Side-chain changes in a minibinder against a Collinsella PqqD family protein

The target was a PqqD family protein from Collinsella, possibly a single domain of it.

Target sequence: MGERRQDIGVGALLFESEPDEERLCIEARMLTDGGMVIHQESEGDLTLWCFEESPHRVDTVLGHEAVRGLAEYFHVDTTEQLVEVLVMEFCGYDAAVRVRRLLKRLELAYEVHEHPVVR

Starting binder, 70 residues: SYRRERLREFHTVVAGQAFKAKRLVRQGRDPDEAFRETATELLRLVRAQGLQELGISDEAIVEKLDRLRN

Folding the sequences together gives this model.
């Protein structure tokens, strides 16, 4: 599957470290099918501590039903509102893990794709 | 395995507080106050997430934070 996902919906930066901090970037991208990808990437000593690998990249992929389930859980009506909640709730090195734990508690499906190291 | 996943979760929580402590100091917070605040929050998070089941003492947890934040 060399085809890129189409993310022409709402995208948001959930967290971005400063230039003199260890690199950590977390973003959310809405997909054309109503799904969402939460992308987390980082590099440095804290990353190596957490993941035994640096740089580290991971995507948590939510289908339309999972996105709706989260919106219902957080009592929000729009994609933009859901992203705002995610910004407030899920930052830091454990963000992807915490999202996945919540999805499991709510019995919402998701996929995890850990990417090879990229320059 | 269950324990390996919980340990990763623990490590991400510690790293998050180490990152926060460094950021607080960068923003002008006294280093000892930043450490104390993030250590307190770290211990709270460990309990809130059930990570005490890993059997790591409060003292060892705080020591890990102290090492990482420097």
């Amino acid at each position: 599957m060399g085809e890129r996902r189409q993310d022409i919906g709402v995208g948001a930066l959930l967290f971005e470290s400063e230039p003199d901090e260890e690199r950590l970037c977390i973003e959310a991208r809405m997909l054309t099918d109503g799904g969402m990808v939460i992308h987390q990437e980082s590099e440095g000593d804290l990353t190596l501590w957490c993941f035994e690998e640096s740089p580290h990249r991971v995507d948590t992929v939510l289908g339309h039903e999972a996105v709706r389930g989260l919106a219902e859980y957080f009592h929000v009506d729009t994609t933009e509102q859901l992203v705002e909640v995610l910004v407030m709730e899920f930052c830091g090195y454990d963000a992807a893990v915490r999202v996945r734990r919540l999805l499991k508690r709510l019995e919402l499906a998701y996929e995890v794709h850990e990417h090879p190291v990229v320059r | 395995s269950y324990r390996r996943e919980r340990l990763r979760e623990f490590h991400t929580v510690v790293a998050g507080q180490a990152f926060k402590a460094k950021r607080l100091v960068r923003q002008g917070r006294d280093p000892d106050e930043a450490f104390r605040e993030t250590a307190t929050e770290l211990l709270r998070l460990v309990r809130a997430q059930g990570l005490q089941e890993l059997g790591i003492s409060d003292e060892a947890i705080v020591e890990k934070l102290d090492r990482l934040r420097n």

The target site combined a hydrophobic helical stretch (L46, W49, C50, F51) with further nonpolar surface at F15, Y93 and V97. Its charged residues included the acidic D20, E21 and E114 and the basic R100 and R101. The starting binder met it mainly through helix 1. All structures and binding effects were computed, and none was measured. Each variant was made from the best design so far, called the parent, and compared with it. Mutations always refer to the binder.

1. V14M lengthened a helix 1 valine that only grazed target W49. The variant scored far below the parent and was discarded. It could not be placed reliably on the target, so no contacts were available to explain the loss.

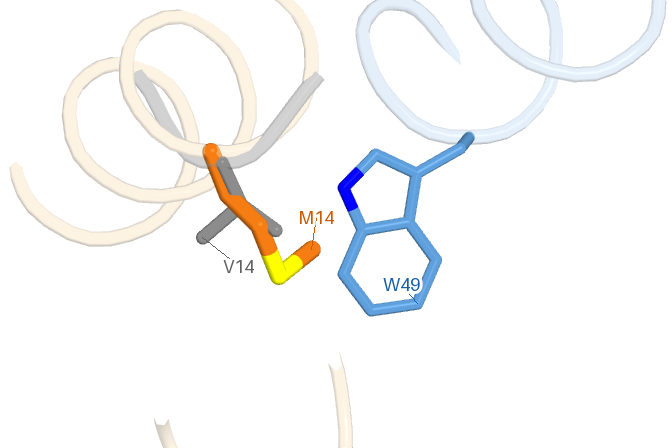
V14M near target W49, overlaid on the parent's pose, with the old side chain gray, the new one orange and the target blue. Dashes in these pictures mark polar contacts in a single prediction; some don't hold up in repeat predictions, and the text doesn't count them.

2. K64Q removed the charge from a helix 3 residue lying against target W49. It was predicted to strengthen binding greatly, and the variant became the parent. Q64 still met W49, but the binder shifted: its H11 left W49, while its R4 and E5 formed salt bridges with target E114 and R100, respectively. A neutral amide beside the tryptophan may have favored this new seating.

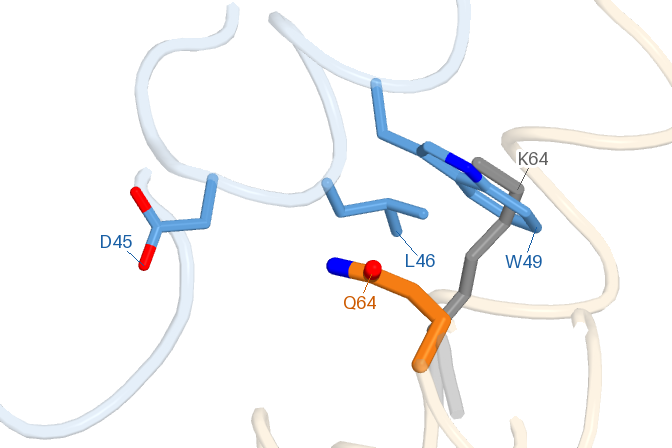
K64Q with target D45, L46 and W49, the old binder overlaid on the new pose.

3. R8L+E9D+V14F altered helix 1. R8 had touched target F51 and V58 and paired with E114, close to the like-charged R100; E9 had touched target V97 and paired with R101; V14 had met target L46. The variant scored level with the parent and was not kept. L8 retained the nonpolar contacts, D9 paired with target R100, F14 added target W49, and binder E5 gained a salt bridge to target K104. These gains plausibly offset the lost pairings.

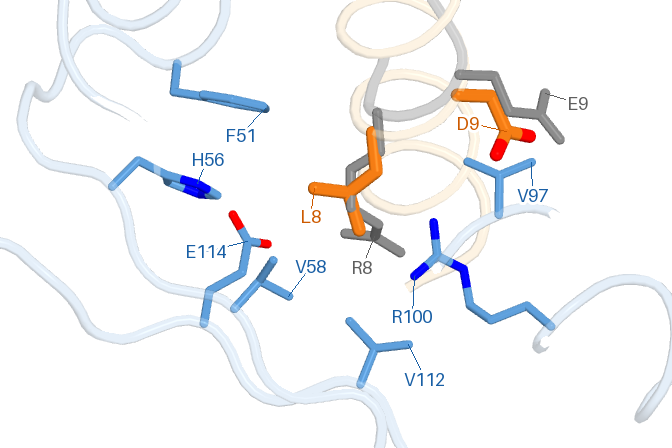
R8L and E9D among target F51, V58, V97, R100 and E114.

4. A48E+Q64R+N70Q changed the glutamine on target W49, along with helix 2 and terminal residues that lacked stable target contacts. Predicted binding was much worse. R64 stayed on W49, but the pose moved, returning binder H11 to that tryptophan and breaking the salt bridges of binder R4 and E5. The resemblance to the K64 design implicated positive charge at position 64, although that mutation was not isolated.

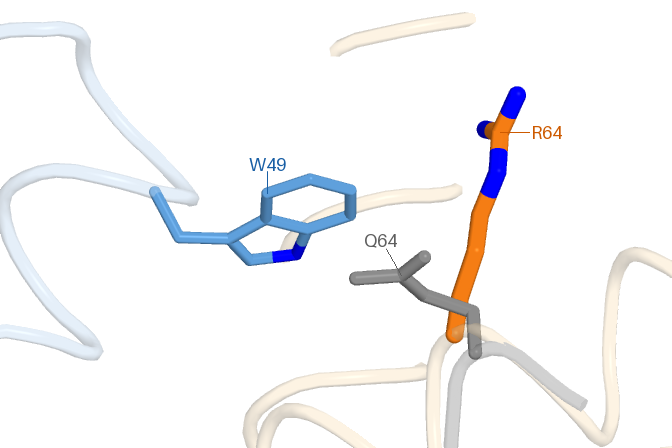
Q64R beside target W49, the old binder overlaid on the new pose.

5. F10P+V14L+K22R replaced helix 1 residues that touched target W49 and C50, L46, and D20, respectively. The combination was expected to hurt severely, and no dependable pose emerged. Proline lacks the backbone amide hydrogen that a helix uses, making F10P a plausible but unproven cause.

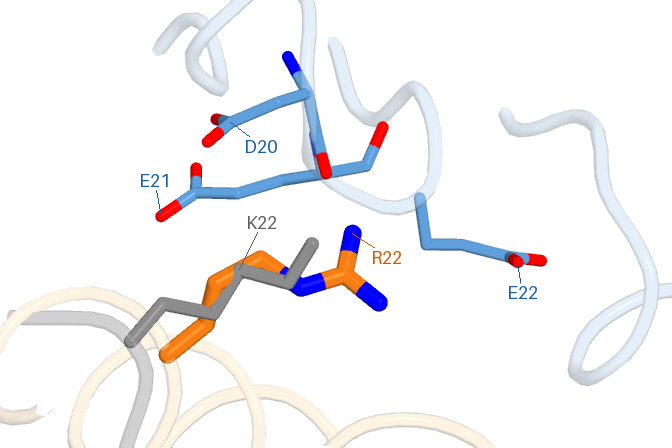
K22R near target D20, E21 and E22, overlaid on the parent's pose.

6. K22H+I56V+L68V exchanged the lysine hydrogen-bonded to the backbone of target D20, a loop isoleucine on target W49 and a helix 3 leucine on target L46. Predicted binding hardly changed, and the parent stayed. Both valines kept their partners, and H22 hydrogen-bonded to target D20 and E21, while binder R26 left those acids for target E18. The acidic loop seemed to accept alternative polar arrangements.

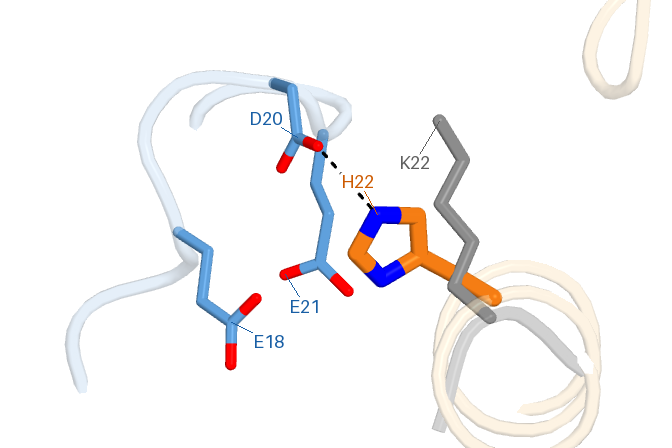
K22H with target E18, D20 and E21.

7. Q49Y+A60D+I61F replaced a helix 2 glutamine hydrogen-bonded to target R101 and two helix 3 residues that brushed target W49. The variant scored far below the parent. Y49 rested against R101 without the hydrogen bond, and neither D60 nor F61 held a target contact. These modest differences did not clearly explain so large a decline.

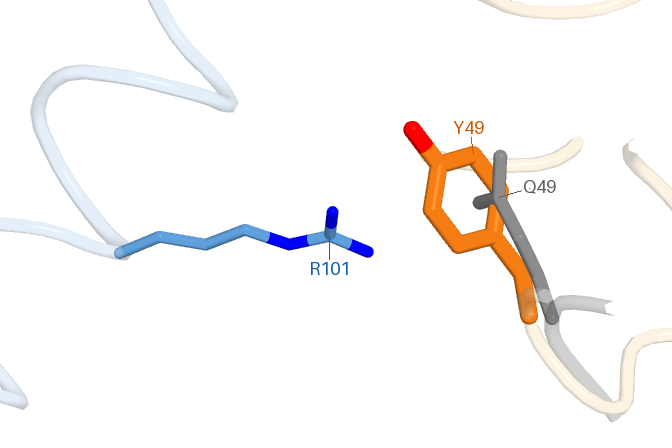
Q49Y beside target R101.

8. F10E+V14K+L68F changed the phenylalanine on target W49 and C50 and two residues on target L46. It was predicted to weaken binding sharply. K14 and F68 still met L46, but E10 kept only C50, and binder I56 also lost W49. Placing charges on this hydrophobic stretch while uncovering the tryptophan was probably costly.

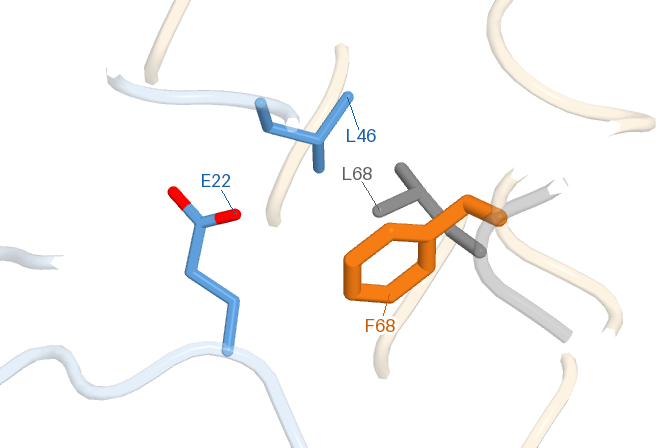
L68F with target E22 and L46.

9. R8D+H11N+F19S altered three well-connected helix 1 residues. R8 had paired with target E114; H11 had touched target L46, C50 and F51 and hydrogen-bonded to T47; F19 had covered target F15, S17, E21, E22, L24 and Y93. Predicted binding diminished greatly. D8 paired with target R100 instead, N11 lost the hydrogen bond, and S19 reached only E21 and Y93. Loss of the broad aromatic contact likely contributed, though its share could not be separated.

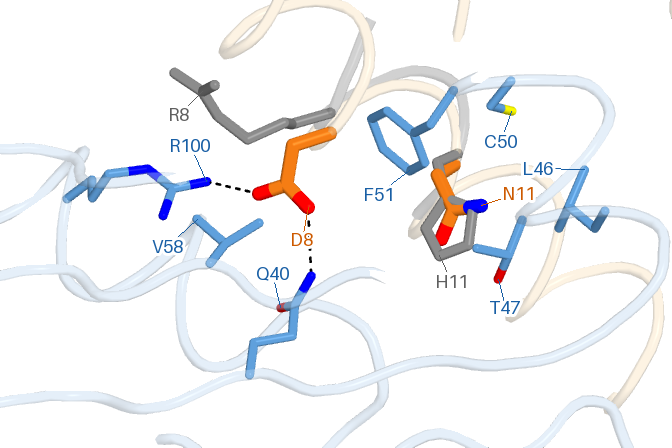
H11N and R8D among target Q40, L46, T47, C50, F51 and R100.

10. L51F enlarged a binder loop residue with no lasting target contact. The variant scored about the same as the parent and was set aside. The new ring likewise found no partner. Binder Q49 lost its hydrogen bond to target R101, suggesting that this bond was dispensable.

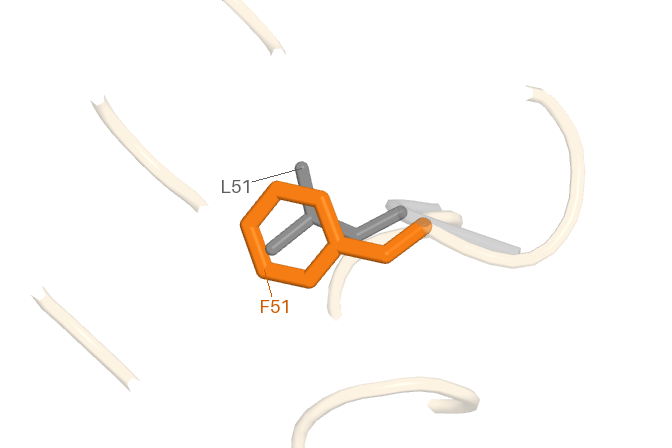
L51F in the binder, with no target residue near enough to be drawn.

11. L7F+G16Y+I56V enlarged two helix 1 residues, L7 on target C50 and F51 and G16 at the edge of target Y93, and shortened I56 on target W49. The variant was predicted to bind far worse. Y16 lay against Y93 and V56 kept W49, but F7 only skimmed its partners, and binder H11 and T12 lost target T47 and V97, respectively. Since I56V had been tolerated in variant 6, added bulk on helix 1 was the likelier cause.

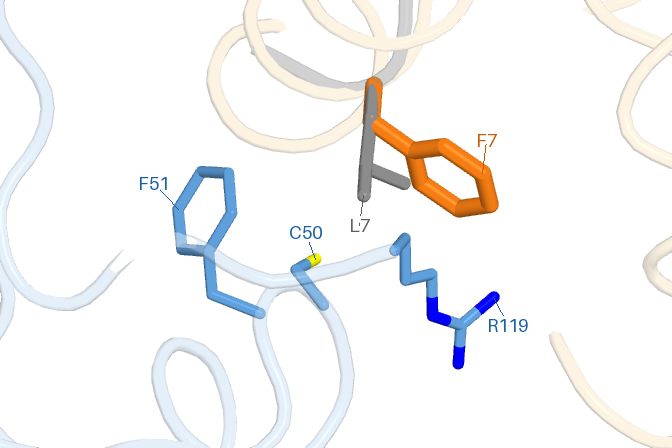
L7F with target C50, F51 and R119.

12. T12K replaced a compact helix 1 residue nestled against target Y93, D94 and V97. This mutation alone was expected to hurt greatly. K12 abandoned those partners for target C50 and lay near the positive R100, while binder E5 lost its salt bridge to that arginine. Lysine was probably both too long and unfavorably charged here.

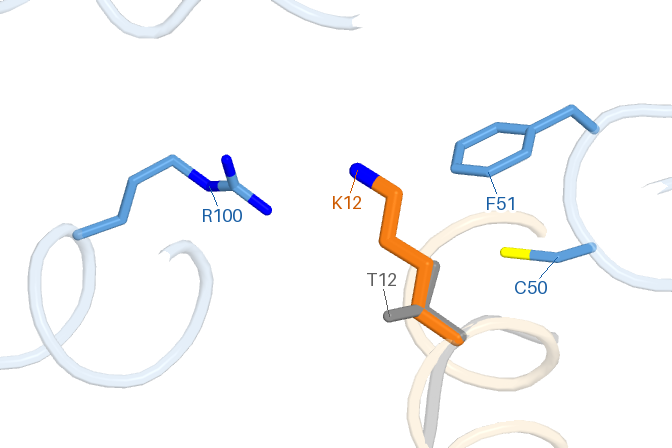
T12K with target C50, F51 and R100, the old binder overlaid on the new pose.

13. H11F+V14M+A21Y changed, on helix 1, the histidine against target L46, T47, C50 and F51, the valine on target L46 and an alanine without a stable target contact. The variant scored above the parent and replaced it. F11 gave up the hydrogen bond to T47 but lay against all the same residues and added target S42; M14 stayed on L46, and Y21 found no partner. Phenylalanine may have filled this largely nonpolar patch better, though no variant isolated it. V14M had been predicted to hurt in the starting design, so its effect apparently depended on the pose or the surrounding sequence.

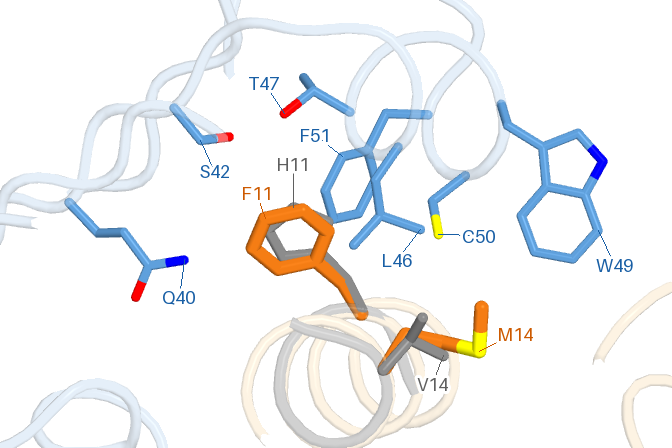
H11F and V14M among target S42, L46, T47, W49, C50 and F51.

14. E9D shortened the helix 1 glutamate that touched target V97 and paired with R101. Predicted binding was essentially unchanged, and the parent was retained. D9 only grazed V97 and lost the salt bridge, while binder E5 switched from target R100 to K104. As in variant 3, the pairing with R101 appeared nonessential.

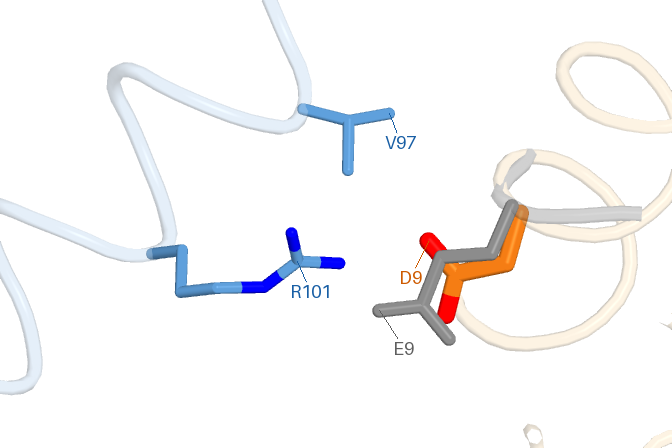
E9D with target V97 and R101.

15. R4G removed a side chain early in helix 1 that formed a salt bridge with target E114. The variant scored on a par with the parent and was not adopted. G4 made no persistent contact, but binder R8 still paired with E114, perhaps making the first arginine redundant.

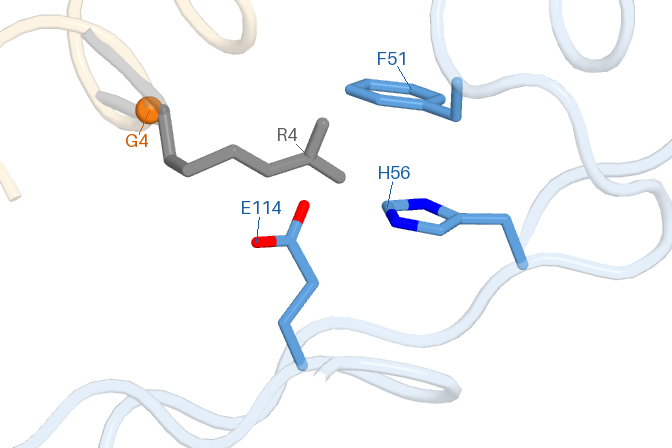
R4G near target F51, H56 and E114.

16. F11L+F19R+K22N replaced the helix 1 rings on the target's L46–F51 stretch and its F15, L24 and Y93 patch, together with the lysine bonded to target D20. It was predicted to diminish binding markedly. L11 lost target S42; R19 kept F15 and paired with target E21 but lost S17, L24 and Y93; N22 scarcely reached the acidic loop. Binder R26 also lost its pairing with E21. As in variant 9, a polar contact at position 19 seemed a poor substitute for aromatic packing, although other mutations accompanied it both times.

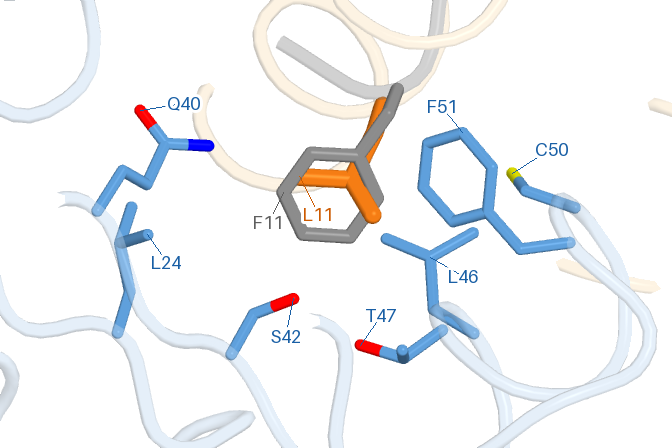
F11L among target S42, L46, T47, C50 and F51.

The best design was variant 13, which carried H11F+V14M+A21Y+K64Q. It scored far above the starting binder, and its interface was modelled with confidence.

Final binder: SYRRERLREFFTVMAGQAFKYKRLVRQGRDPDEAFRETATELLRLVRAQGLQELGISDEAIVEQLDRLRN

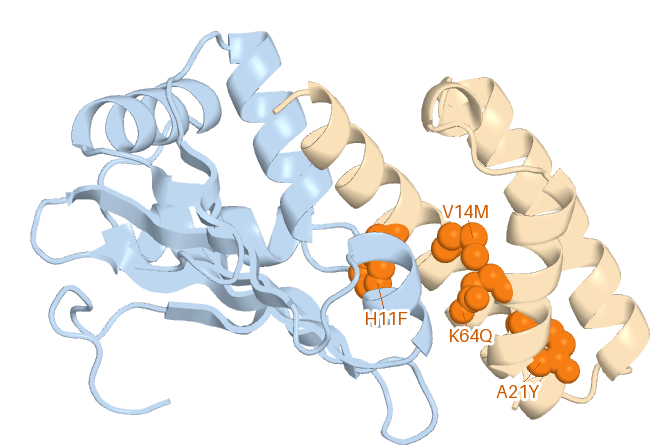
The final complex, with the target pale blue, the binder pale orange and the side chains that differ from the start as orange spheres.

Overall, the predictions favored a binder with a closely fitted, largely nonpolar face on helix 1. Binder L7, F10, F11 and M14 covered the target's L46–F51 stretch, a compact T12 sat against target Y93, D94 and V97, and an aromatic F19 spanned target F15, L24 and Y93. Binder I56 and L68 added hydrophobic cover for target W49 and L46. The clearest single preference was for neutral glutamine over lysine at binder position 64, beside target W49.

Around this core, binder R4 and R8 faced target E114, binder E5 and E9 faced target R100 and R101, and binder K22 and R26 faced the acidic loop, though several of these pairings could be lost or rearranged at little predicted cost. The predictions argued against lysine at position 12 and positive charge at 64. Less certainly, because the mutations came in groups, they also disfavored proline at 10, charges at 10 and 14, bulky rings at 7 and 16, and polar replacements for F19.